# Editing a nanobody against a streptococcal HeH/LEM domain

An arginine stands out at this site on the HeH/LEM domain from Streptococcus, offering a binder both a positive charge and a long side chain to lie against. Nearby are an exposed stretch of backbone and a cluster of aromatic rings.

Target sequence: MNKYRSTVDFTSRAEGVSCSEGQIVELDGAVANQINDKASEKFPDYAPFLELVERKKQTVADIKKALEEKGIDYPSKATKEELLALLVE

Starting nanobody: DVQLVESGGGLVQPGGSLRLSCAASGFTFSLGAMGWFRQAPGKEREFIGAINLYSGRTYYAVSEKGRFTISRDNSKNTLYLQMNSLRPEDTAVYYCAADSDESLGLIVSLEYLYWGQGTLVTVSS

Folding the sequences together gives this model.
Amino acid sequence: MNKYRSTVDFTSRAEGVSCSEGQIVELDGAVANQINDKASEKFPDYAPFLELVERKKQTVADIKKALEEKGIDYPSKATKEELLALLVE
Amino acid sequence: DVQLVESGGGLVQPGGSLRLSCAASGFTFSLGAMGWFRQAPGKEREFIGAINLYSGRTYYAVSEKGRFTISRDNSKNTLYLQMNSLRPEDTAVYYCAADSDESLGLIVSLEYLYWGQGTLVTVSS
Repeated sequence: MNKYRSTVDFTSRAEGVSCSEGQIVELDGAVANQINDKASEKFPDYAPFLELVERKKQTVADIKKALEEKGIDYPSKATKEELLALLVE
Repeated sequence: DVQLVESGGGLVQPGGSLRLSCAASGFTFSLGAMGWFRQAPGKEREFIGAINLYSGRTYYAVSEKGRFTISRDNSKNTLYLQMNSLRPEDTAVYYCAADSDESLGLIVSLEYLYWGQGTLVTVSS
């Protein structure tokens, strides 16, 4: 999940989100994008409702899972940077 | 049983004024926000403005540029839209909408729960 700051007092019932202006919330990027897309469509003068403050940091486990899903072998002692390099290829 | 009923629509000449009303009724209705929308023929529904019913703070689409004013009468459970300097492009069905998220005092709802049937405003010479 990423961290976002709300720019207005709002509710978005489809995503189950309610925020006060200035509130920090943790959301998946896809959820935040859906909220911001609806806000831009319905309330363009007040959009975006959510401003990114901090991206989720990838863990070593997250990267290994992605490599395994792609069928890419990796060294057991590989660093985070080495694992990321394999995923890009 | 929440109901929203718009009234006050009709035919008006360009440059004229109209005041629309939205009467809210319901046995357990608790309102956090109300808004005005309109839909012209062949177009998508368009936001006009909204009010937070706790604070009274109002929000307006920039395209209206001060021609429209939202107000309310809590004793009558009624929302108003005062429209001035009307133009033919303001011709549309005007809708009132409401949301009941009282827990946070929110100003803006992305999904309004209750909608009226609409009132037709025609601006024509």

The structures and binding outcomes here all come from computational prediction, with nothing measured. Numbering runs sequentially along each chain and follows no antibody scheme.

That arginine, target R13, forms a salt bridge with binder D99 in CDR3, the nanobody's third binding loop. Further along the loop, V108 and L110 pair their backbones with the target's D9 to T11 stretch and rest against target F43 and F49. Outside CDR3, binder F47 and Y59 meet target F43 and Y46, respectively. Each design is made from the best one so far, called the template.

## Design 1: L104R+L106G+V108L

Binder L104 rests on target S18, L106 covers target D9, F10 and T11, and V108 meets target F43 and F49. The prediction for this trio is roughly affinity-neutral, so the template stays.

L108 reaches further, adding target V8 and Y46, and binder R57 gains a salt bridge to target D9. However, R104 finds no steady partner and G106 only grazes the surface. Gains and losses may cancel.

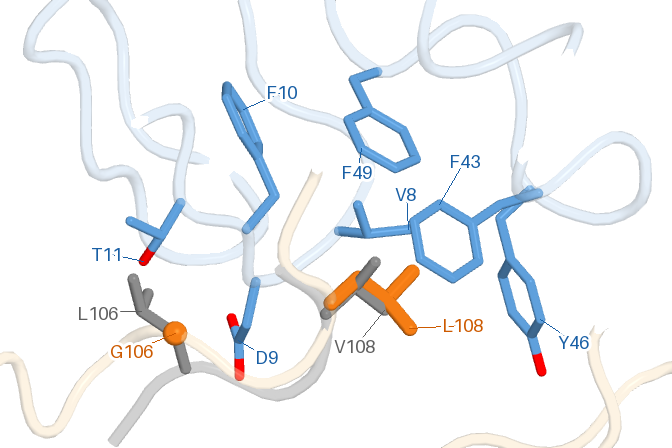
V108L and L106G, with old side chains in gray, new ones in orange, and target residues including D9, F43, Y46 and F49 in blue. Each close-up shows one of several predicted models, with close polar atoms joined by dashes; the description keeps to bonds found in a majority of the models.

## Design 2: D101S+L106I+V108L

Binder D101 hydrogen-bonds to target T11 and S18, while L106 lies along target D9 to T11 and V108 faces the aromatic cluster. Here's the takeaway: predicted binding holds steady, and the template is unchanged.

L108 again adds target V8 and Y46, but S101 loses the aspartate's hydrogen bonds and I106 retains only target T11. Those losses may offset the broader packing.

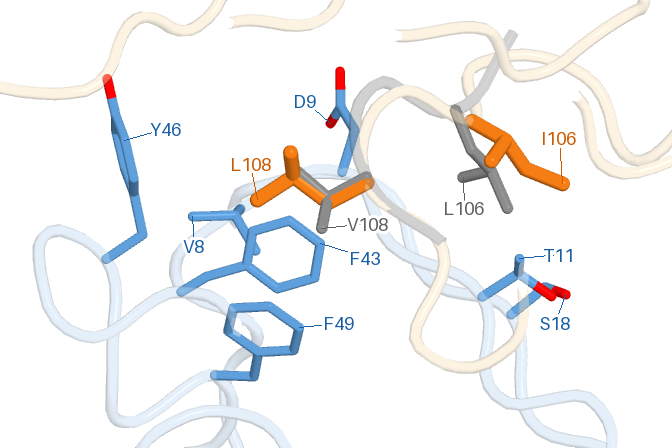
V108L and L106I beside target V8, T11, F43, Y46 and F49.

## Design 3: L104R+L106G

These edits replace the binder leucines that lie against target S18 and D9 to T11. The variant is predicted to engage the target less strongly than the template does, and is dropped.

No reliable bound arrangement emerges, but the comparison with design 1 is useful. The two differ only by V108L, so leucine at 108 helps in this background, probably by filling more of the aromatic cluster.

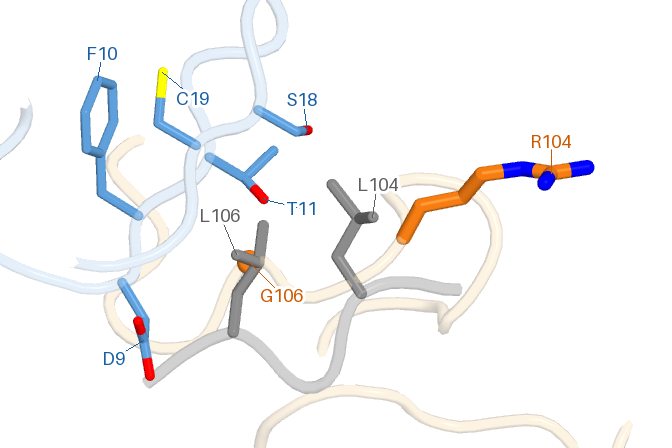
L106G and L104R near target D9, F10, T11, S18 and C19.

## Design 4: I107Y+V108F

Binder I107 leans on target D9, and V108 sits against target F43 and F49. After both become aromatic, modelled binding deteriorates, and the template stays.

The complex is too uncertain for its contacts to be read. A rigid phenyl ring may fit the cluster less easily than a flexible leucine, although the tyrosine could equally be responsible.

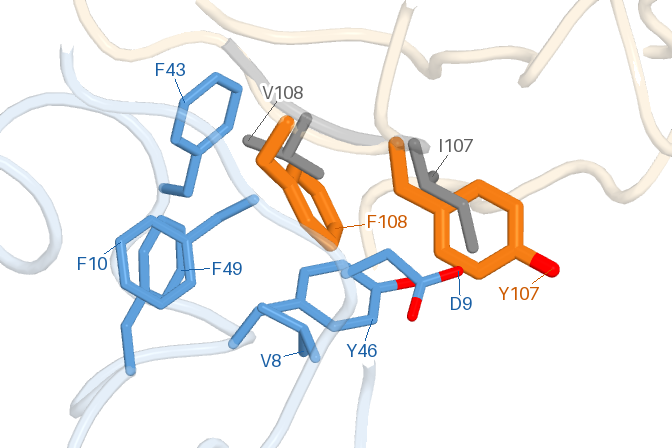
V108F and I107Y with target D9, F10, F43, Y46 and F49.

## Design 5: D101S+I107R

Binder D101 supplies hydrogen bonds to target T11 and S18, and I107 contacts target D9. Swapping in serine and arginine is expected to leave a much weaker binder, so neither is kept.

The nanobody cannot be placed with confidence. Design 2 tolerates D101S in other company, which casts some suspicion on I107R. Branched isoleucine favors an extended backbone, which may help the loop pair with the target.

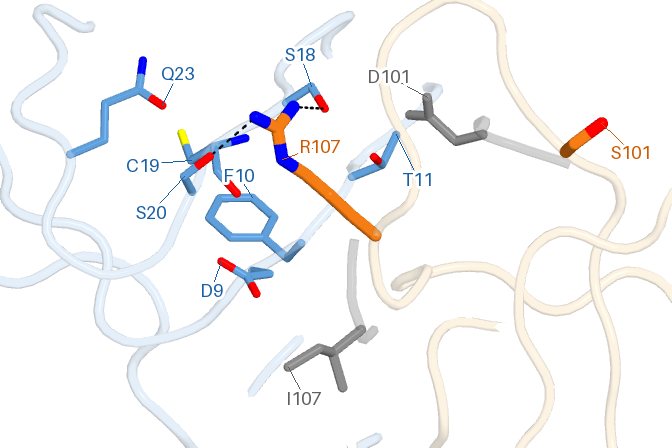
I107R and D101S near target D9, T11, S18 and S20.

## Design 6: F29S+L106G+V108L

Binder F29, in CDR1, has no lasting target contact; L106 covers target D9 to T11, and V108 meets target F43 and F49. Predicted affinity is greatly improved, and this becomes the template.

L108 keeps the backbone pairing and nestles among target V8, F10, F43, Y46 and F49. Binder R57 and E102 gain salt bridges to target D9 and R13, respectively, and binder Y59 bonds to the backbone of target D9. Some contacts with target S12 and S18 disappear.

Glycine may let the loop settle around the larger L108. Yet design 1 shares both edits without a net gain, and S29 has no steady partner, so the contacts explain the jump only partly.

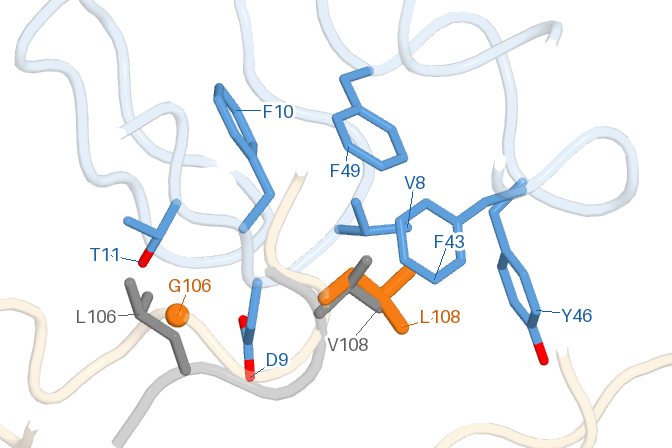
V108L and L106G among target V8, D9, F10, F43, Y46 and F49.

## Design 7: G106I+S109G+L113E

In the new template, G106 skims target D9 to T11, S18 and C19. Binder S109 brushes target T11 and F43, and L113 lies against target R13. The prediction marks these edits as strongly affinity-reducing, and they are discarded.

There is no dependable structure to inspect. Bulk at 106 might crowd the loop, while glycine at 109 might loosen the segment that pairs with the target's backbone.

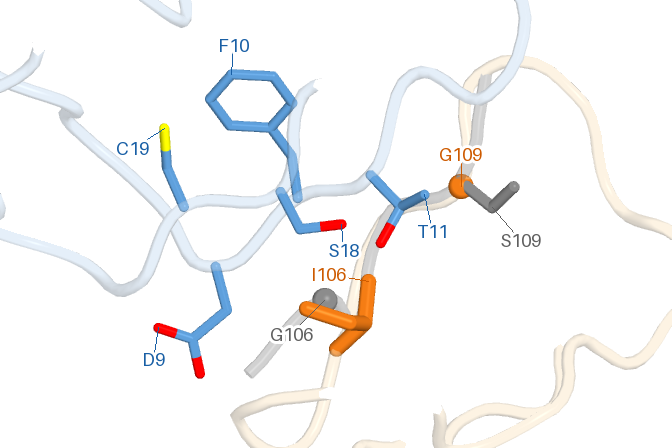
G106I and S109G beside target D9, F10, T11, S18 and C19.

## Design 8: D99I+G105S

Binder D99 forms its salt bridge with target R13, while G105 lightly touches target D9, F10, C19 and S20. The takeaway is that computed binding deteriorates sharply, so the template stands.

S105 gains a hydrogen bond to the backbone of target C19, but I99 has no steady contact. Binder Y59 and S103 also lose hydrogen bonds to target D9 and T11. The missing charge pair is a plausible cause, though serine may also shift the loop.

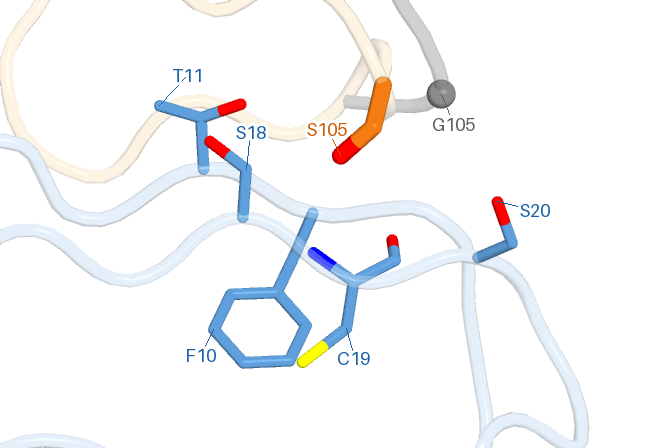
G105S with target F10, T11, S18, C19 and S20.

## Design 9: D101E+L104R

Neither D101 nor L104 of the binder holds a steady target contact in this template. The variant is predicted to engage the target about as strongly as the template does, and is not adopted.

E101 remains unengaged and R104 just reaches target S18. These positions probably tolerate the edits because little of the interface depends on them.

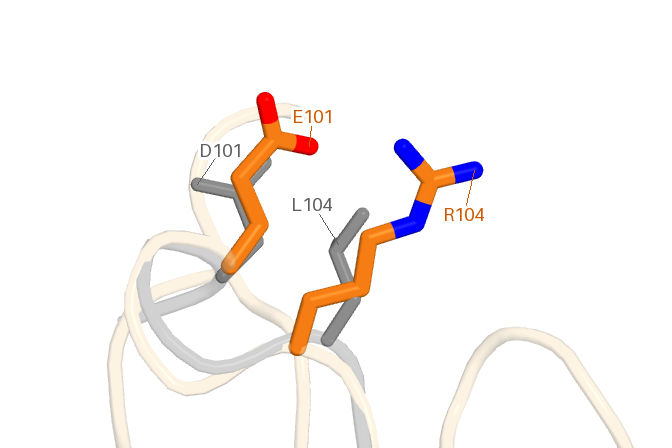
L104R and D101E, with no target residue close enough to draw.

## Design 10: G106Q+S109D

Binder G106 and S109 both make glancing contacts around target T11, with S109 also near target F43. Modelled binding deteriorates greatly after these edits, and both are left behind.

No trustworthy placement results. Light contact need not mean spare room: glutamine may be too large here, and aspartate may be costly to strip of water beside the aromatic cluster.

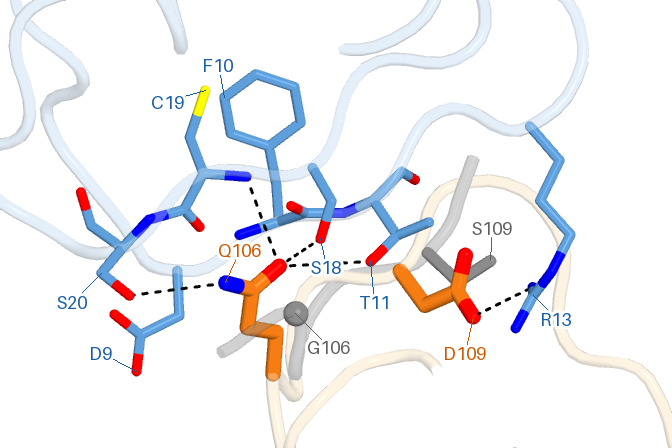
G106Q and S109D near target D9, F10, T11, R13 and S18.

## Design 11: L108W+S109L+E111Y

Binder L108 fills the aromatic cluster, S109 grazes target T11 and F43, and E111 has slight contact with target R13. Swapping in these larger residues is expected to weaken the binder severely, so the template stays.

The bound geometry is unresolved. Tryptophan may overfill a space that suits leucine, consistent with phenylalanine in design 4, but neither design isolates position 108.

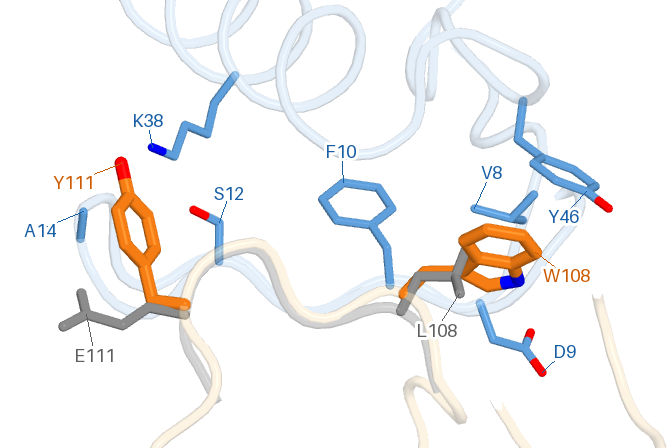
L108W and E111Y with target V8, F10, S12, K38 and Y46.

## Design 12: D99Y+E111Q

Binder D99 pairs with the charge of target R13, which E111 only brushes. Predicted affinity is badly compromised, and the edits are dropped.

Without a credible complex, the explanation rests on chemistry. Both edits remove negative charge near the target arginine, and this result joins design 8 in suggesting that D99 matters.

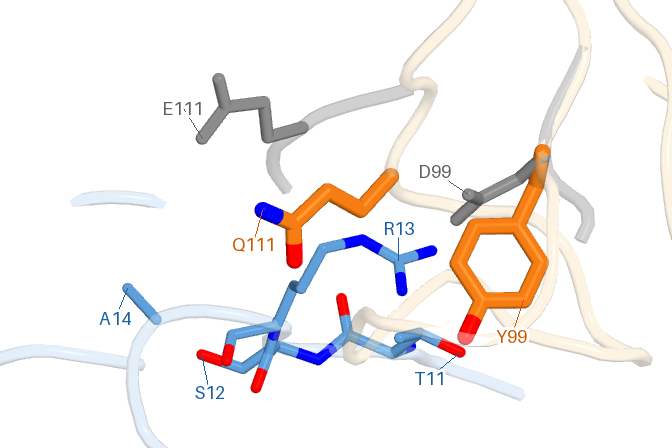
E111Q and D99Y laid onto the template's pose, beside target T11, S12, R13 and A14.

## Design 13: G105K+I107H+L113I

Binder G105 sits lightly against target D9, F10, C19 and S20. I107 both leans on target D9 and pairs with its backbone, and L113 rests on target R13. This combination is computed to be strongly affinity-reducing and is not kept.

K105 only grazes target S20, while I113 still meets target R13. H107 shifts to target F10 and T11, losing the backbone bond. Binder Y59 loses its bond to the target D9 backbone too, and both Y59 and L108 leave target V8. This loosening probably outweighs new contacts from binder S100 and E111.

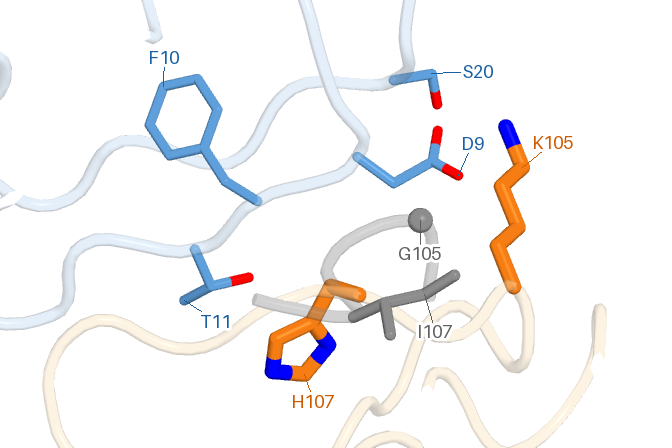
I107H and G105K near target D9, F10, T11 and S20.

## Design 14: G105A+G106P+L110W

The two binder glycines skim the surface around target F10 and C19, while L110 sits among target S12, I35, K38, A39, F43 and F49. Here the takeaway is a steep fall in predicted binding, which leaves the template in place.

The new contacts cannot be assigned reliably. Alanine and proline restrict backbone shapes available to glycine, and tryptophan may crowd the leucine's pocket; either effect could suffice.

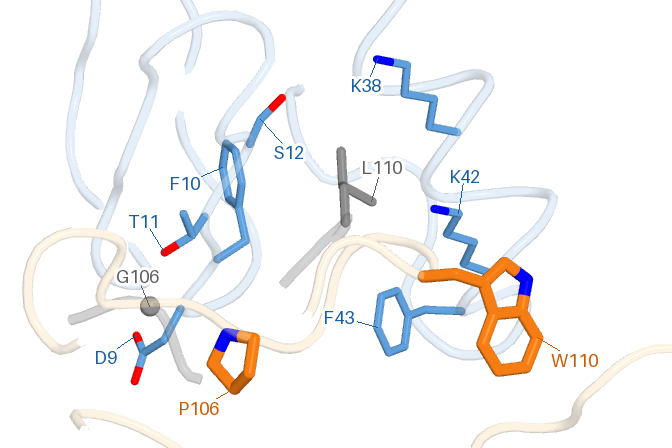
L110W and G106P laid onto the template's pose, near target F10, T11, K38, K42 and F43.

## Design 15: G106L+L108G

Binder G106 lightly contacts target D9 to T11, while L108 lies within the aromatic cluster. With the two exchanged, the variant is predicted to engage the target far less strongly than the template does, and is set aside.

No convincing docked structure appears. Leucine at 106 is workable in the starting nanobody, so the likelier cause is the loss of hydrophobic filling at 108.

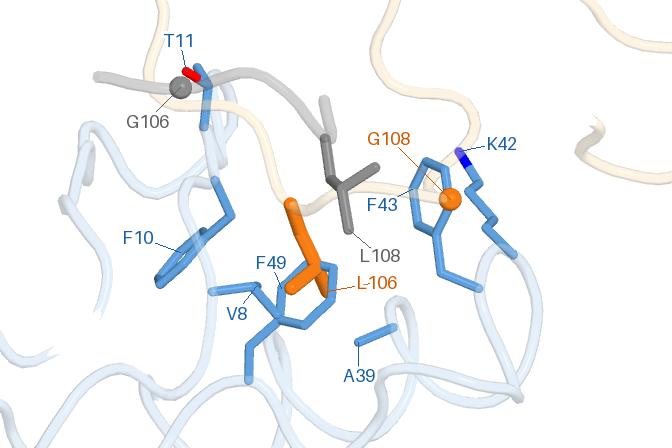
G106L and L108G laid onto the template's pose, with target V8, F10, T11, F43 and F49.

## Design 16: N52S+L104R

Binder N52, in CDR2, and L104 both lack a steady target partner. After these edits, modelled binding improves, and this design becomes the template.

Neither S52 nor R104 makes a lasting target contact, so direct interactions do not explain the gain. An effect on loop shape or overall charge is possible. L104R also appears in the neutral design 9, and neither edit is tested alone.

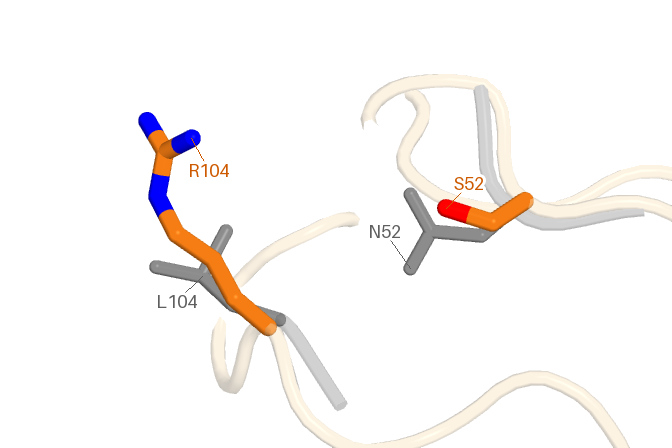
N52S and L104R, with no target residue near enough to show.

## Design 17: L110Y+E111A+L113E

Binder L110 occupies the pocket by target I35 and A39, and L113 lies on target R13. In this template, E111 bonds to the backbone of target R13 and A14 and forms a salt bridge with target K38. Swapping in these edits is expected to give a far weaker binder, so the template stays.

Y110 remains in the pocket and bonds to the backbone of target I35 and A39, while E113 gains a salt bridge to target R13. However, A111 holds nothing, and binder F37 loses target F43. The new bonds may not repay those losses, especially if burying a hydroxyl is costly.

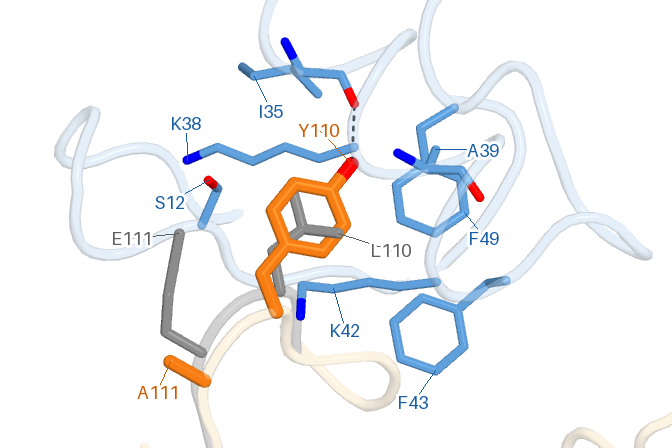
L110Y and E111A among target S12, I35, K38, A39 and F43.

## Design 18: I107K+L110F+E111S

Binder I107 pairs with target D9, L110 fills its pocket, and E111 engages target R13, A14 and K38. Predicted affinity is heavily compromised, and none of the edits is carried forward.

The binding mode is too uncertain to interpret. Changing two aliphatic residues and removing a salt bridge may disturb several anchors together.

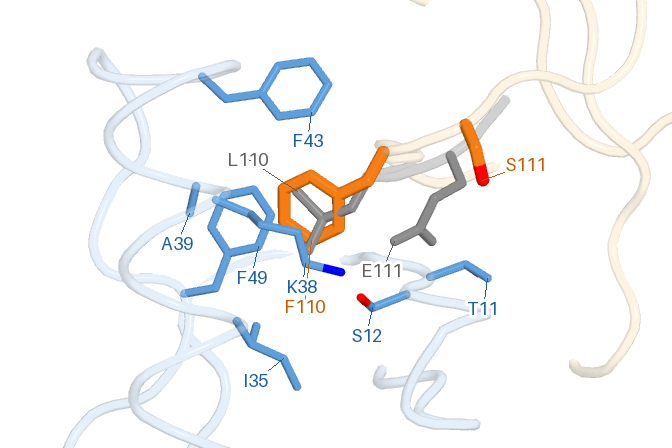
L110F and E111S beside target S12, I35, K38, A39, F43 and F49.

## The final design: F29S+N52S+L104R+L106G+V108L

Design 16 is the best overall, adding its edits to those of design 6. It is predicted to bind far better than the starting nanobody, with a confidently modelled interface.

Final sequence: DVQLVESGGGLVQPGGSLRLSCAASGFTSSLGAMGWFRQAPGKEREFIGAISLYSGRTYYAVSEKGRFTISRDNSKNTLYLQMNSLRPEDTAVYYCAADSDESRGGILSLEYLYWGQGTLVTVSS

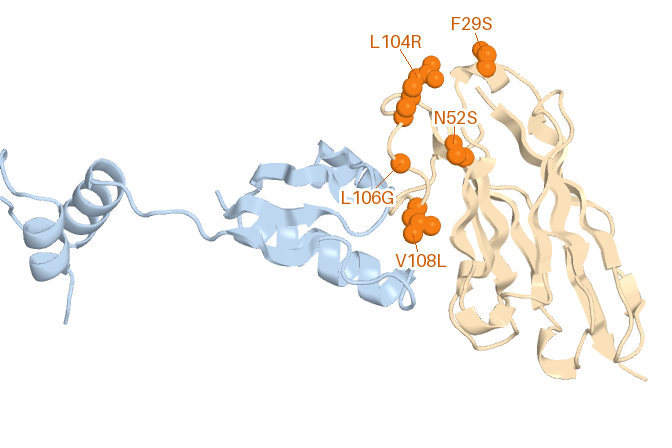
The whole final complex, with the target in pale blue, the binder in pale orange and side chains that differ from the start as orange spheres.

## What this target wants from a binder

The predictions favor an extended CDR3 segment whose backbone at 107, 108 and 110 pairs with target D9 and T11. Isoleucine suits 107, and leucines at 108 and 110 fill the hydrophobic surface around target F43 and F49. Leucine at 108 has the cleanest support; most other preferences are inferred from combined edits. Binder F37, F47 and Y59 extend the packing over target F43 and Y46.

Around this core, the predictions favor complementary charges: binder D99 and E102 for target R13, binder E111 for target K38, and binder R57 for target D9 and E21. Binder L113 gives target R13 a nonpolar surface to rest on. The best design has glycines at 105 and 106 and serine at 109, while 101 and 104 appear more tolerant.

The predictions disfavor combinations that put aromatic rings at 108 or 110, strip the side chain from 108, replace I107, remove the acid at 99 or 111, or enlarge the glycines once both are present. Here, a new hydrogen bond or salt bridge appears to be a poor trade for disturbing an existing anchor.